Researcher: What is the target, and where does the binder sit?

Modeller: It is a helix-turn-helix domain-containing protein from Nitrososphaerota, possibly just one domain of it. A 64-residue minibinder lies against a mostly helical site bordered by loops.

Researcher: The target sequence is: MGMLLPSEVESKALLPALRAVIVNLLVKKYELPQRRVAEALGITQPAVSNYLRMVRGKMRFLSENNVVQEVAEEIAKAIVEGEKEERIRGMLQAALVRLRRERVLCIAHKTLEPVLDVDSCHICD

The starting binder is: SEREDRIMLRFYIDWWAKRDEMEREAKEKGFSEEEYNRRQAILSAEIDAFMDAAENGEEEKYAN

A model of the two together, with the target as the first chain:
Amino acid sequence: MGMLLPSEVESKALLPALRAVIVNLLVKKYELPQRRVAEALGITQPAVSNYLRMVRGKMRFLSENNVVQEVAEEIAKAIVEGEKEERIRGMLQAALVRLRRERVLCIAHKTLEPVLDVDSCHICD
Amino acid sequence: SEREDRIMLRFYIDWWAKRDEMEREAKEKGFSEEEYNRRQAILSAEIDAFMDAAENGEEEKYAN
Repeated sequence: MGMLLPSEVESKALLPALRAVIVNLLVKKYELPQRRVAEALGITQPAVSNYLRMVRGKMRFLSENNVVQEVAEEIAKAIVEGEKEERIRGMLQAALVRLRRERVLCIAHKTLEPVLDVDSCHICD
Repeated sequence: SEREDRIMLRFYIDWWAKRDEMEREAKEKGFSEEEYNRRQAILSAEIDAFMDAAENGEEEKYAN
């Protein structure tokens, strides 16, 4: 497995996991039509459907992480309450910062590169 | 397990890369609605196949 930078782990693994949790909340808990979810997140309807398919899987250690669930719920509520796209984008960016600070990114990185010692490694901080 | 999680994350990374490439190609070449839907169905079927394999304990088929 090649060397992965924190930004690659963030964009390729963490962000999709966060989006999947948000999409699942919006569709299952808040019962928004998939078209509305796509508009709110700035993605296509097929992408919404794919995120719903992905939540079936064993990505649970990220999607069921307490911090991921908390920030996803905050964003889902903001979307349901009709917050502007600029605010939602800001909340997504802030969520990624928090997930890095809470070392959730390090967990994902360690999963992809098991030789890392996440307890002593701060490259994802 | 950590191995199962790694297989899952690797699949997601590879899948999104393929989706991004399909979206770029669709914009560049101007896919018809029919062609876009056909390509999207292939991508969705890959997710379904992977999730079915994982539910049946067969995710090792996707290991690198």

Modeller: All structures and outcomes here are computed, and real binding may differ. Each round mutates the parent, the best design so far. Mutated residues are the binder's, and the residues they touch are the target's.

Researcher: What does alanine in place of Ser44 do?

Modeller: Ser44, in helix 2, hydrogen-bonds to Asn50. The mutation is predicted to strengthen binding and is kept. Alanine rests against Arg53, and its preference for helices may outweigh the lost bond.

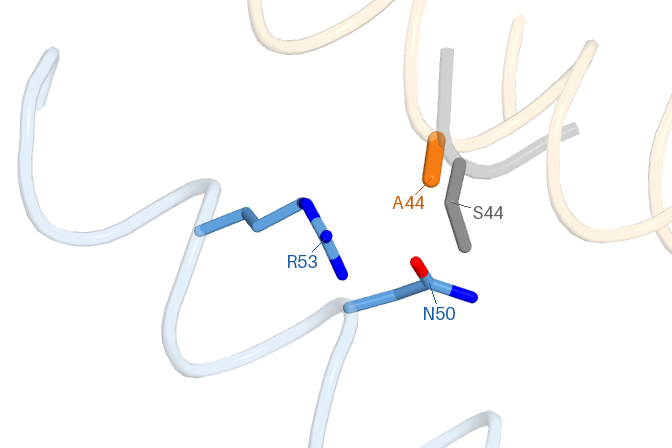
Alanine (orange) in place of Ser44 (gray), with target Asn50 and Arg53 (blue). Dashes in these pictures mark polar contacts in a single prediction; the text counts only contacts that most of the models share.

Researcher: And histidine in place of Asp14?

Modeller: Asp14, in helix 1, only grazes Met1. Predicted binding is about the same, so the parent stays. Histidine finds no lasting partner, suggesting a peripheral position.

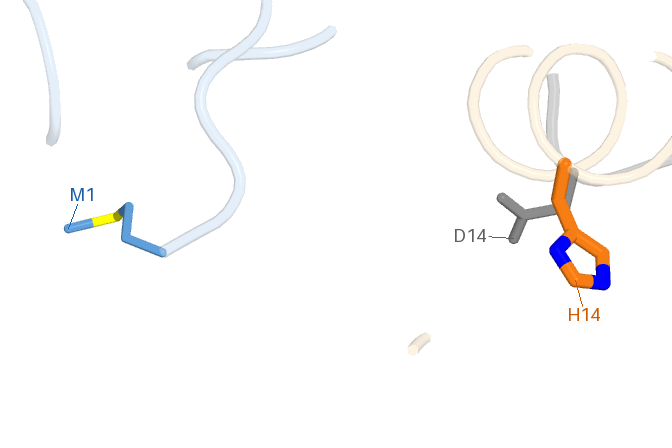
Histidine in place of Asp14, with target Met1.

Researcher: Phenylalanine in place of Trp15?

Modeller: Trp15, in helix 1, lies against Asn50 and Met54. The variant is a better predicted binder and becomes the parent. Phenylalanine keeps both contacts, while binder Trp16 gains Asn50 and binder Arg19 gains packing against Pro46 and Ala47. The smaller ring may let its neighbours settle closer.

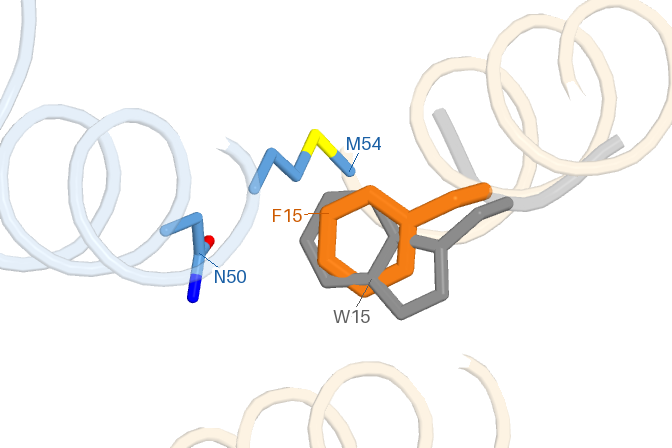
Phenylalanine in place of Trp15, with target Asn50 and Met54.

Researcher: What about tyrosine in place of both Phe15 and Asp52, with phenylalanine in place of Trp16?

Modeller: Both old rings touch Asn50 and Met54, and Trp16 also reaches Pro16 and Tyr51. Asp52, in helix 2, forms a salt bridge with Arg56. This is a far poorer predicted binder. Tyr15 hydrogen-bonds to Asn50, Phe16 trades Asn50 for Lys12, and Tyr52 has no stable contact. The lost bridge or the smaller ring at 16 could be responsible.

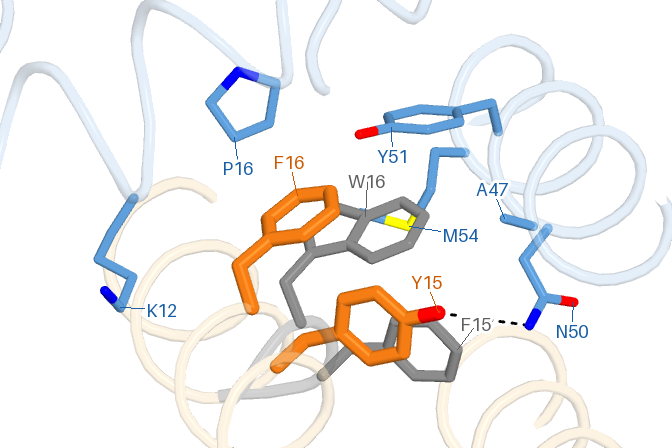
Phenylalanine in place of Trp16 and tyrosine in place of Phe15, with target Asn50, Tyr51 and Met54.

Researcher: Glutamine in place of Leu9?

Modeller: Leu9, in helix 1, nestles among Ala13, Met59, Phe61, Ala108, Thr111 and Leu112. The mutation is predicted to weaken binding greatly. The binder can no longer be placed reliably, probably because a polar amide is costly to bury in this largely hydrophobic pocket.

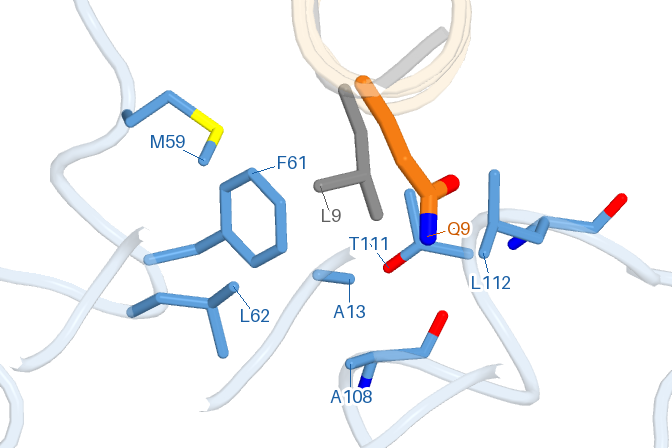
Glutamine in place of Leu9, overlaid on the parent's pose, with target Met59, Phe61 and Leu112.

Researcher: Aspartate in place of Ala17?

Modeller: Ala17, in helix 1, has no consistent partner. Predicted binding hardly changes, and alanine stays. Aspartate forms a salt bridge with Lys12, perhaps offset by lost packing elsewhere, including binder Leu9 against Phe61.

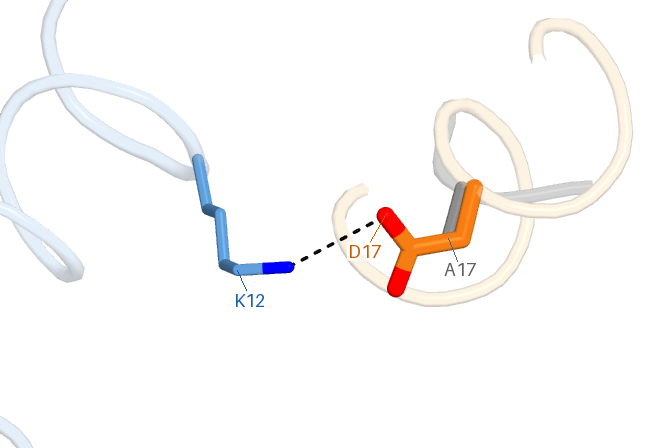
Aspartate in place of Ala17, with target Lys12.

Researcher: And aspartate in place of Arg19?

Modeller: Arg19, in helix 1, touches Pro46 and Ala47 and hydrogen-bonds to Asn50. The variant is a comparable predicted binder, so the parent stands. Aspartate loses those contacts, but new ones, such as binder Tyr36 against Pro46, may compensate.

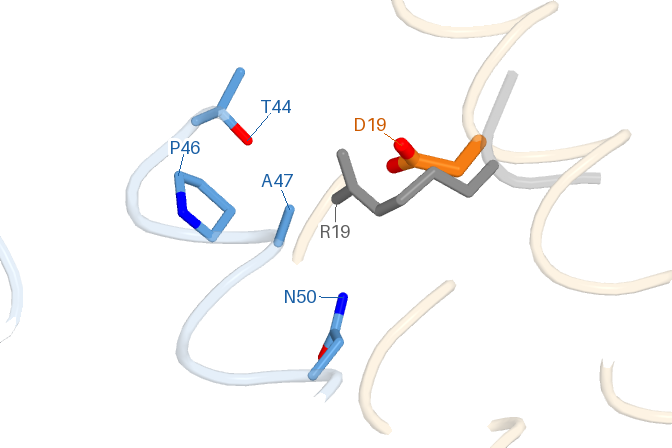
Aspartate in place of Arg19, with target Pro46, Ala47 and Asn50.

Researcher: Valine in place of Ile13, tyrosine in place of Arg19 and leucine in place of Ile47?

Modeller: Ile13, in helix 1, touches Lys12, Ala13 and Leu112; Ile47, in helix 2, touches Asn50, Arg53 and Met54; Arg19 is as before. Together they are predicted to weaken binding sharply. Val13 loses Ala13 and Leu47 loses Met54, while Tyr19 hydrogen-bonds to Thr44. Looser hydrophobic packing is plausible, though no single mutation can be blamed.

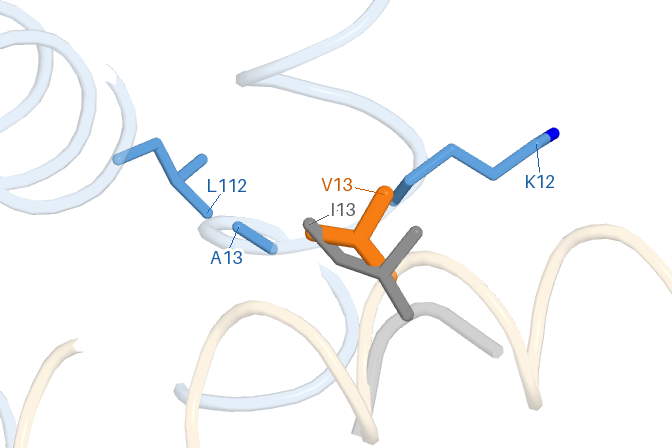
Valine in place of Ile13, with target Lys12, Ala13 and Leu112.

Researcher: Serine in place of Arg6, leucine in place of Tyr12 and phenylalanine in place of Arg19?

Modeller: All lie in helix 1. Arg6 touches Thr111 and Pro114. Tyr12 meets Pro16, Ala17, Met54 and Met59, bonding to Pro16's backbone, and Arg19 still meets Pro46, Ala47 and Asn50. The result is a better predicted binder, and all three carry forward. Ser6 hydrogen-bonds to Thr111's backbone, Leu12 keeps both methionines, and Phe19 covers Pro46 and Ala47. Binder Arg10 and Glu23 also gain hydrogen bonds. Nonpolar side chains may suit these nonpolar patches, but the credit belongs to the set.

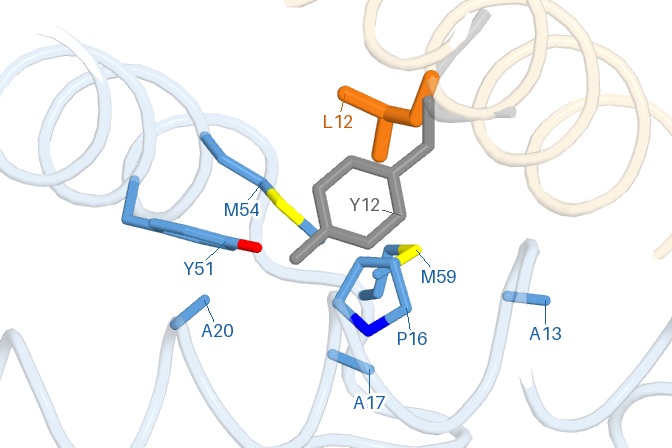
Leucine in place of Tyr12, with target Pro16, Met54 and Met59.

Researcher: What does tyrosine in place of Phe19 do?

Modeller: Phe19 rests on Pro46 and Ala47. Predicted binding stays level, and phenylalanine remains. Tyrosine hydrogen-bonds to Thr44 and Ala47's backbone, but binder Gln40 loses its bond to Asn50, so gains and losses may cancel.

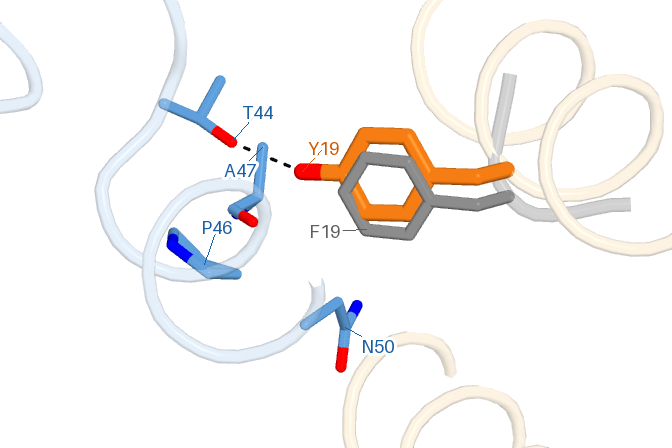
Tyrosine in place of Phe19, with target Thr44, Pro46 and Ala47.

Researcher: Methionine in place of Phe15, valine in place of Phe19 and leucine in place of Asp52?

Modeller: Phe15 now touches Asn50, Phe19 covers Pro46 and Ala47, and Asp52 pairs with Arg56. A much poorer predicted binder results. Met15 shifts to Met54, Val19 trades Pro46 for Asn50, and Leu52 holds no contact. Losing either ring or the salt bridge could explain it.

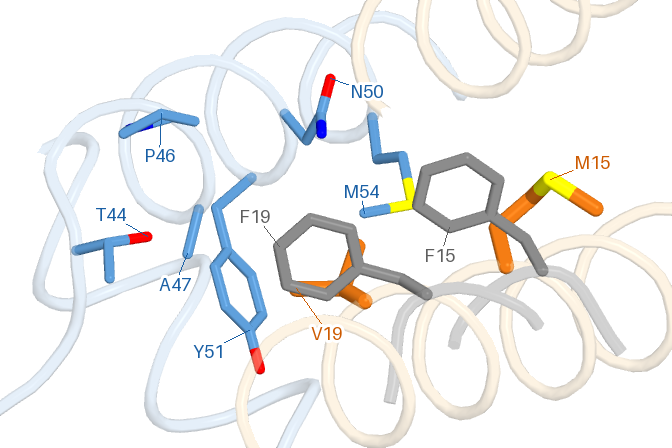
Valine in place of Phe19 and methionine in place of Phe15, with target Pro46, Asn50 and Met54.

Researcher: Phenylalanine in place of Leu9?

Modeller: Leu9 sits among Ala13, Met59, Phe61, Thr111 and Leu112. This mutation is predicted to weaken binding. The ring reaches Leu62 and Ala108 but leaves Met59, and binder Met8 loses Gly57. The pocket seems to need leucine's shape as well as its hydrophobicity.

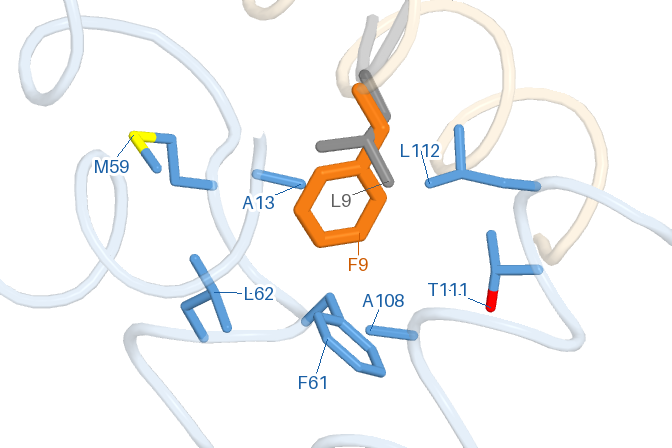
Phenylalanine in place of Leu9, with target Met59, Phe61, Leu62 and Ala108.

Researcher: Lysine in place of Arg10?

Modeller: Arg10, in helix 1, touches Met1 and Leu112, hydrogen-bonding to the latter's backbone. Predicted binding is similar, so arginine stays. Lysine keeps only Met1, suggesting that the bond adds little.

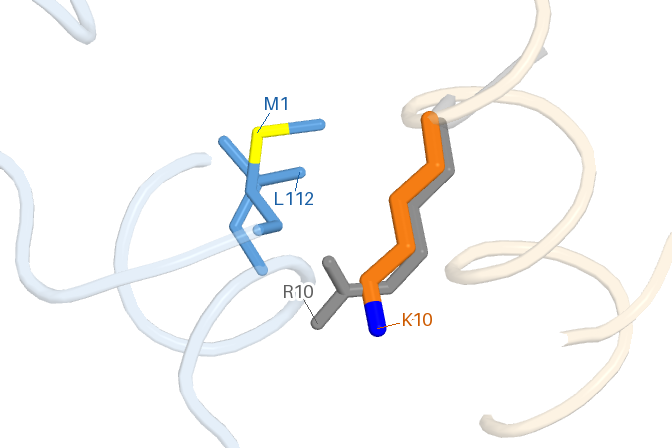
Lysine in place of Arg10, with target Met1 and Leu112.

Researcher: How about glutamate in place of both Arg10 and Asp48, with leucine in place of Phe19?

Modeller: Asp48, in helix 2, forms salt bridges with Arg53 and Arg56; Arg10 and Phe19 are as before. The combination is predicted to weaken binding greatly. Glu48 keeps both bridges, Glu10 only brushes its partners, and Leu19 leaves Pro46 for Asn50 and Tyr51. Binder Met8 and Leu9 both lose Met59, so helix 1 may be seated less well.

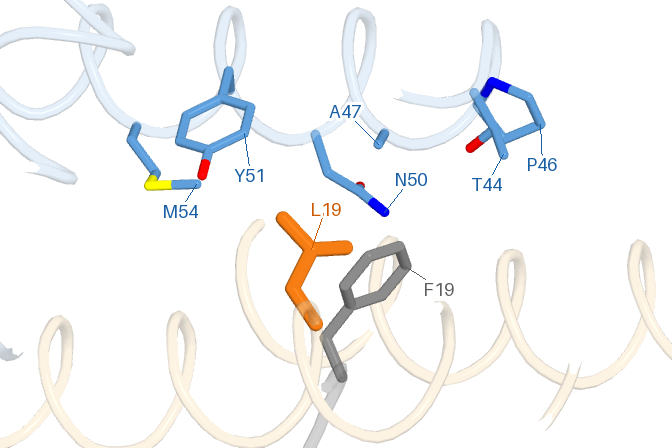
Leucine in place of Phe19, with target Pro46, Asn50 and Tyr51.

Researcher: And glutamate in place of Arg10 alone?

Modeller: Arg10 again starts against Met1 and Leu112. Predicted binding is essentially unchanged, and the parent stays. Glutamate still touches Met1. Charge seems unimportant here, which points to Leu19, Glu48 or their combination with Glu10 in the previous round.

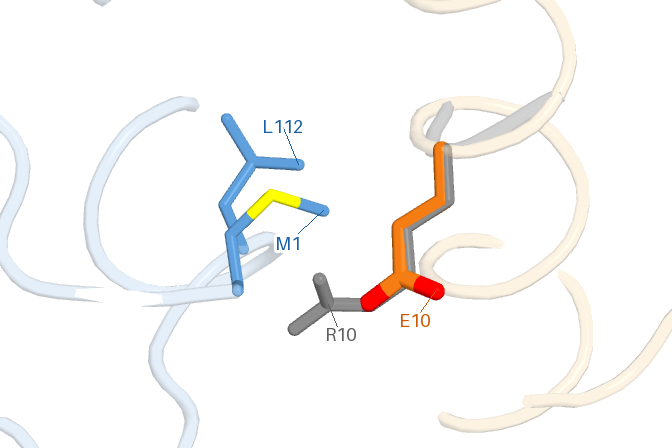
Glutamate in place of Arg10, with target Met1 and Leu112.

Researcher: Histidine in place of Trp16, arginine in place of Gln40 and alanine in place of Glu55?

Modeller: Trp16 spans Ala47, Asn50, Tyr51 and Met54. In helix 2, Gln40 touches Pro46 and hydrogen-bonds to Asn50, while Glu55 pairs with Arg56. The variant is a far poorer predicted binder. Its placement is too uncertain to assign contacts. A smaller, polar ring could hurt, as could a more positive helix facing the target's arginines.

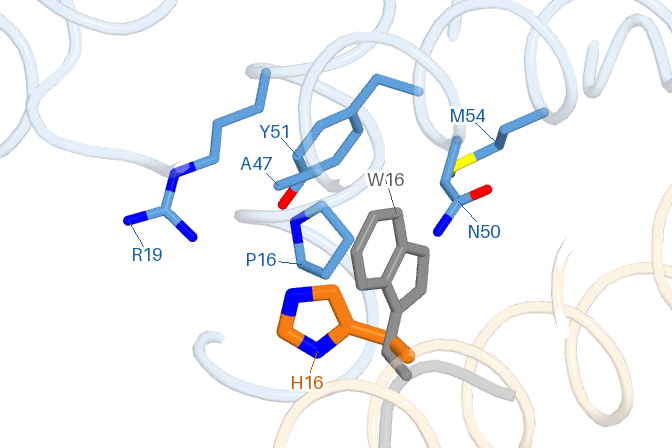
Histidine in place of Trp16, overlaid on the parent's pose, with target Asn50, Tyr51 and Met54.

Researcher: Serine in place of Asp5, valine in place of Leu12 and aspartate in place of Glu55?

Modeller: Asp5, in helix 1, touches Phe61, Leu12 meets Met54 and Met59, and Glu55 pairs with Arg56. Predicted binding barely moves, and the parent is retained. Ser5 keeps Phe61, while Val12 and Asp55 only skim the target. New packing by binder Phe15 and Ile47 may compensate.

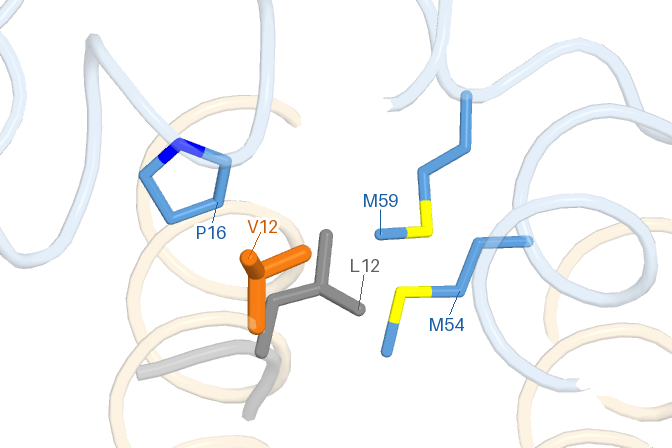
Valine in place of Leu12, with target Pro16, Met54 and Met59.

Researcher: Which design is best overall?

Modeller: The one carrying Ser6, Leu12, Phe15, Phe19 and Ala44. It is a far better predicted binder than the start, with a confidently modelled interface: SEREDSIMLRFLIDFWAKFDEMEREAKEKGFSEEEYNRRQAILAAEIDAFMDAAENGEEEKYAN

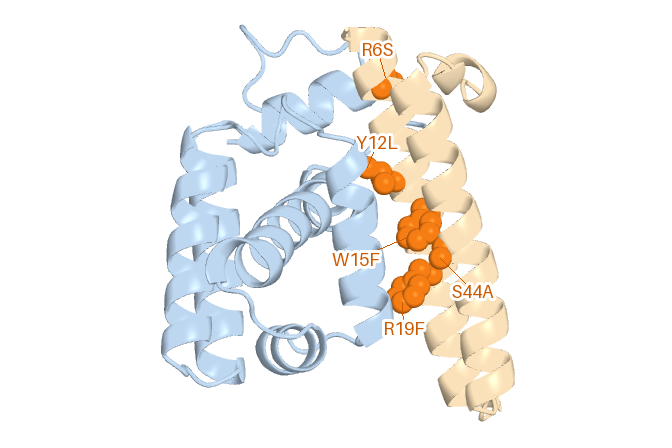
The final complex, with the target pale blue, the binder pale orange and the mutated side chains as orange spheres.

Researcher: What does this target want from a binder?

Modeller: The predictions favor a hydrophobic face on helix 1. Leucine suits position 9, in the pocket around target Met59, Phe61 and Leu112, and phenylalanine outdoes tryptophan at 15. Binder Ile13, Trp16 and Ile47 look worth keeping, though they change only in combinations. Phenylalanine or tyrosine serves at 19, beside target Ala47.

On helix 2, they favor alanine at 44 and probably acids at 48 and 52, facing target Arg53 and Arg56. Binder positions 5, 10, 14, 17 and 55 tolerate some change, and 12 accepts leucine or valine. The predictions argue against a polar or bulkier residue at 9, and against combinations that shrink the interface rings while removing salt bridges to target Arg56.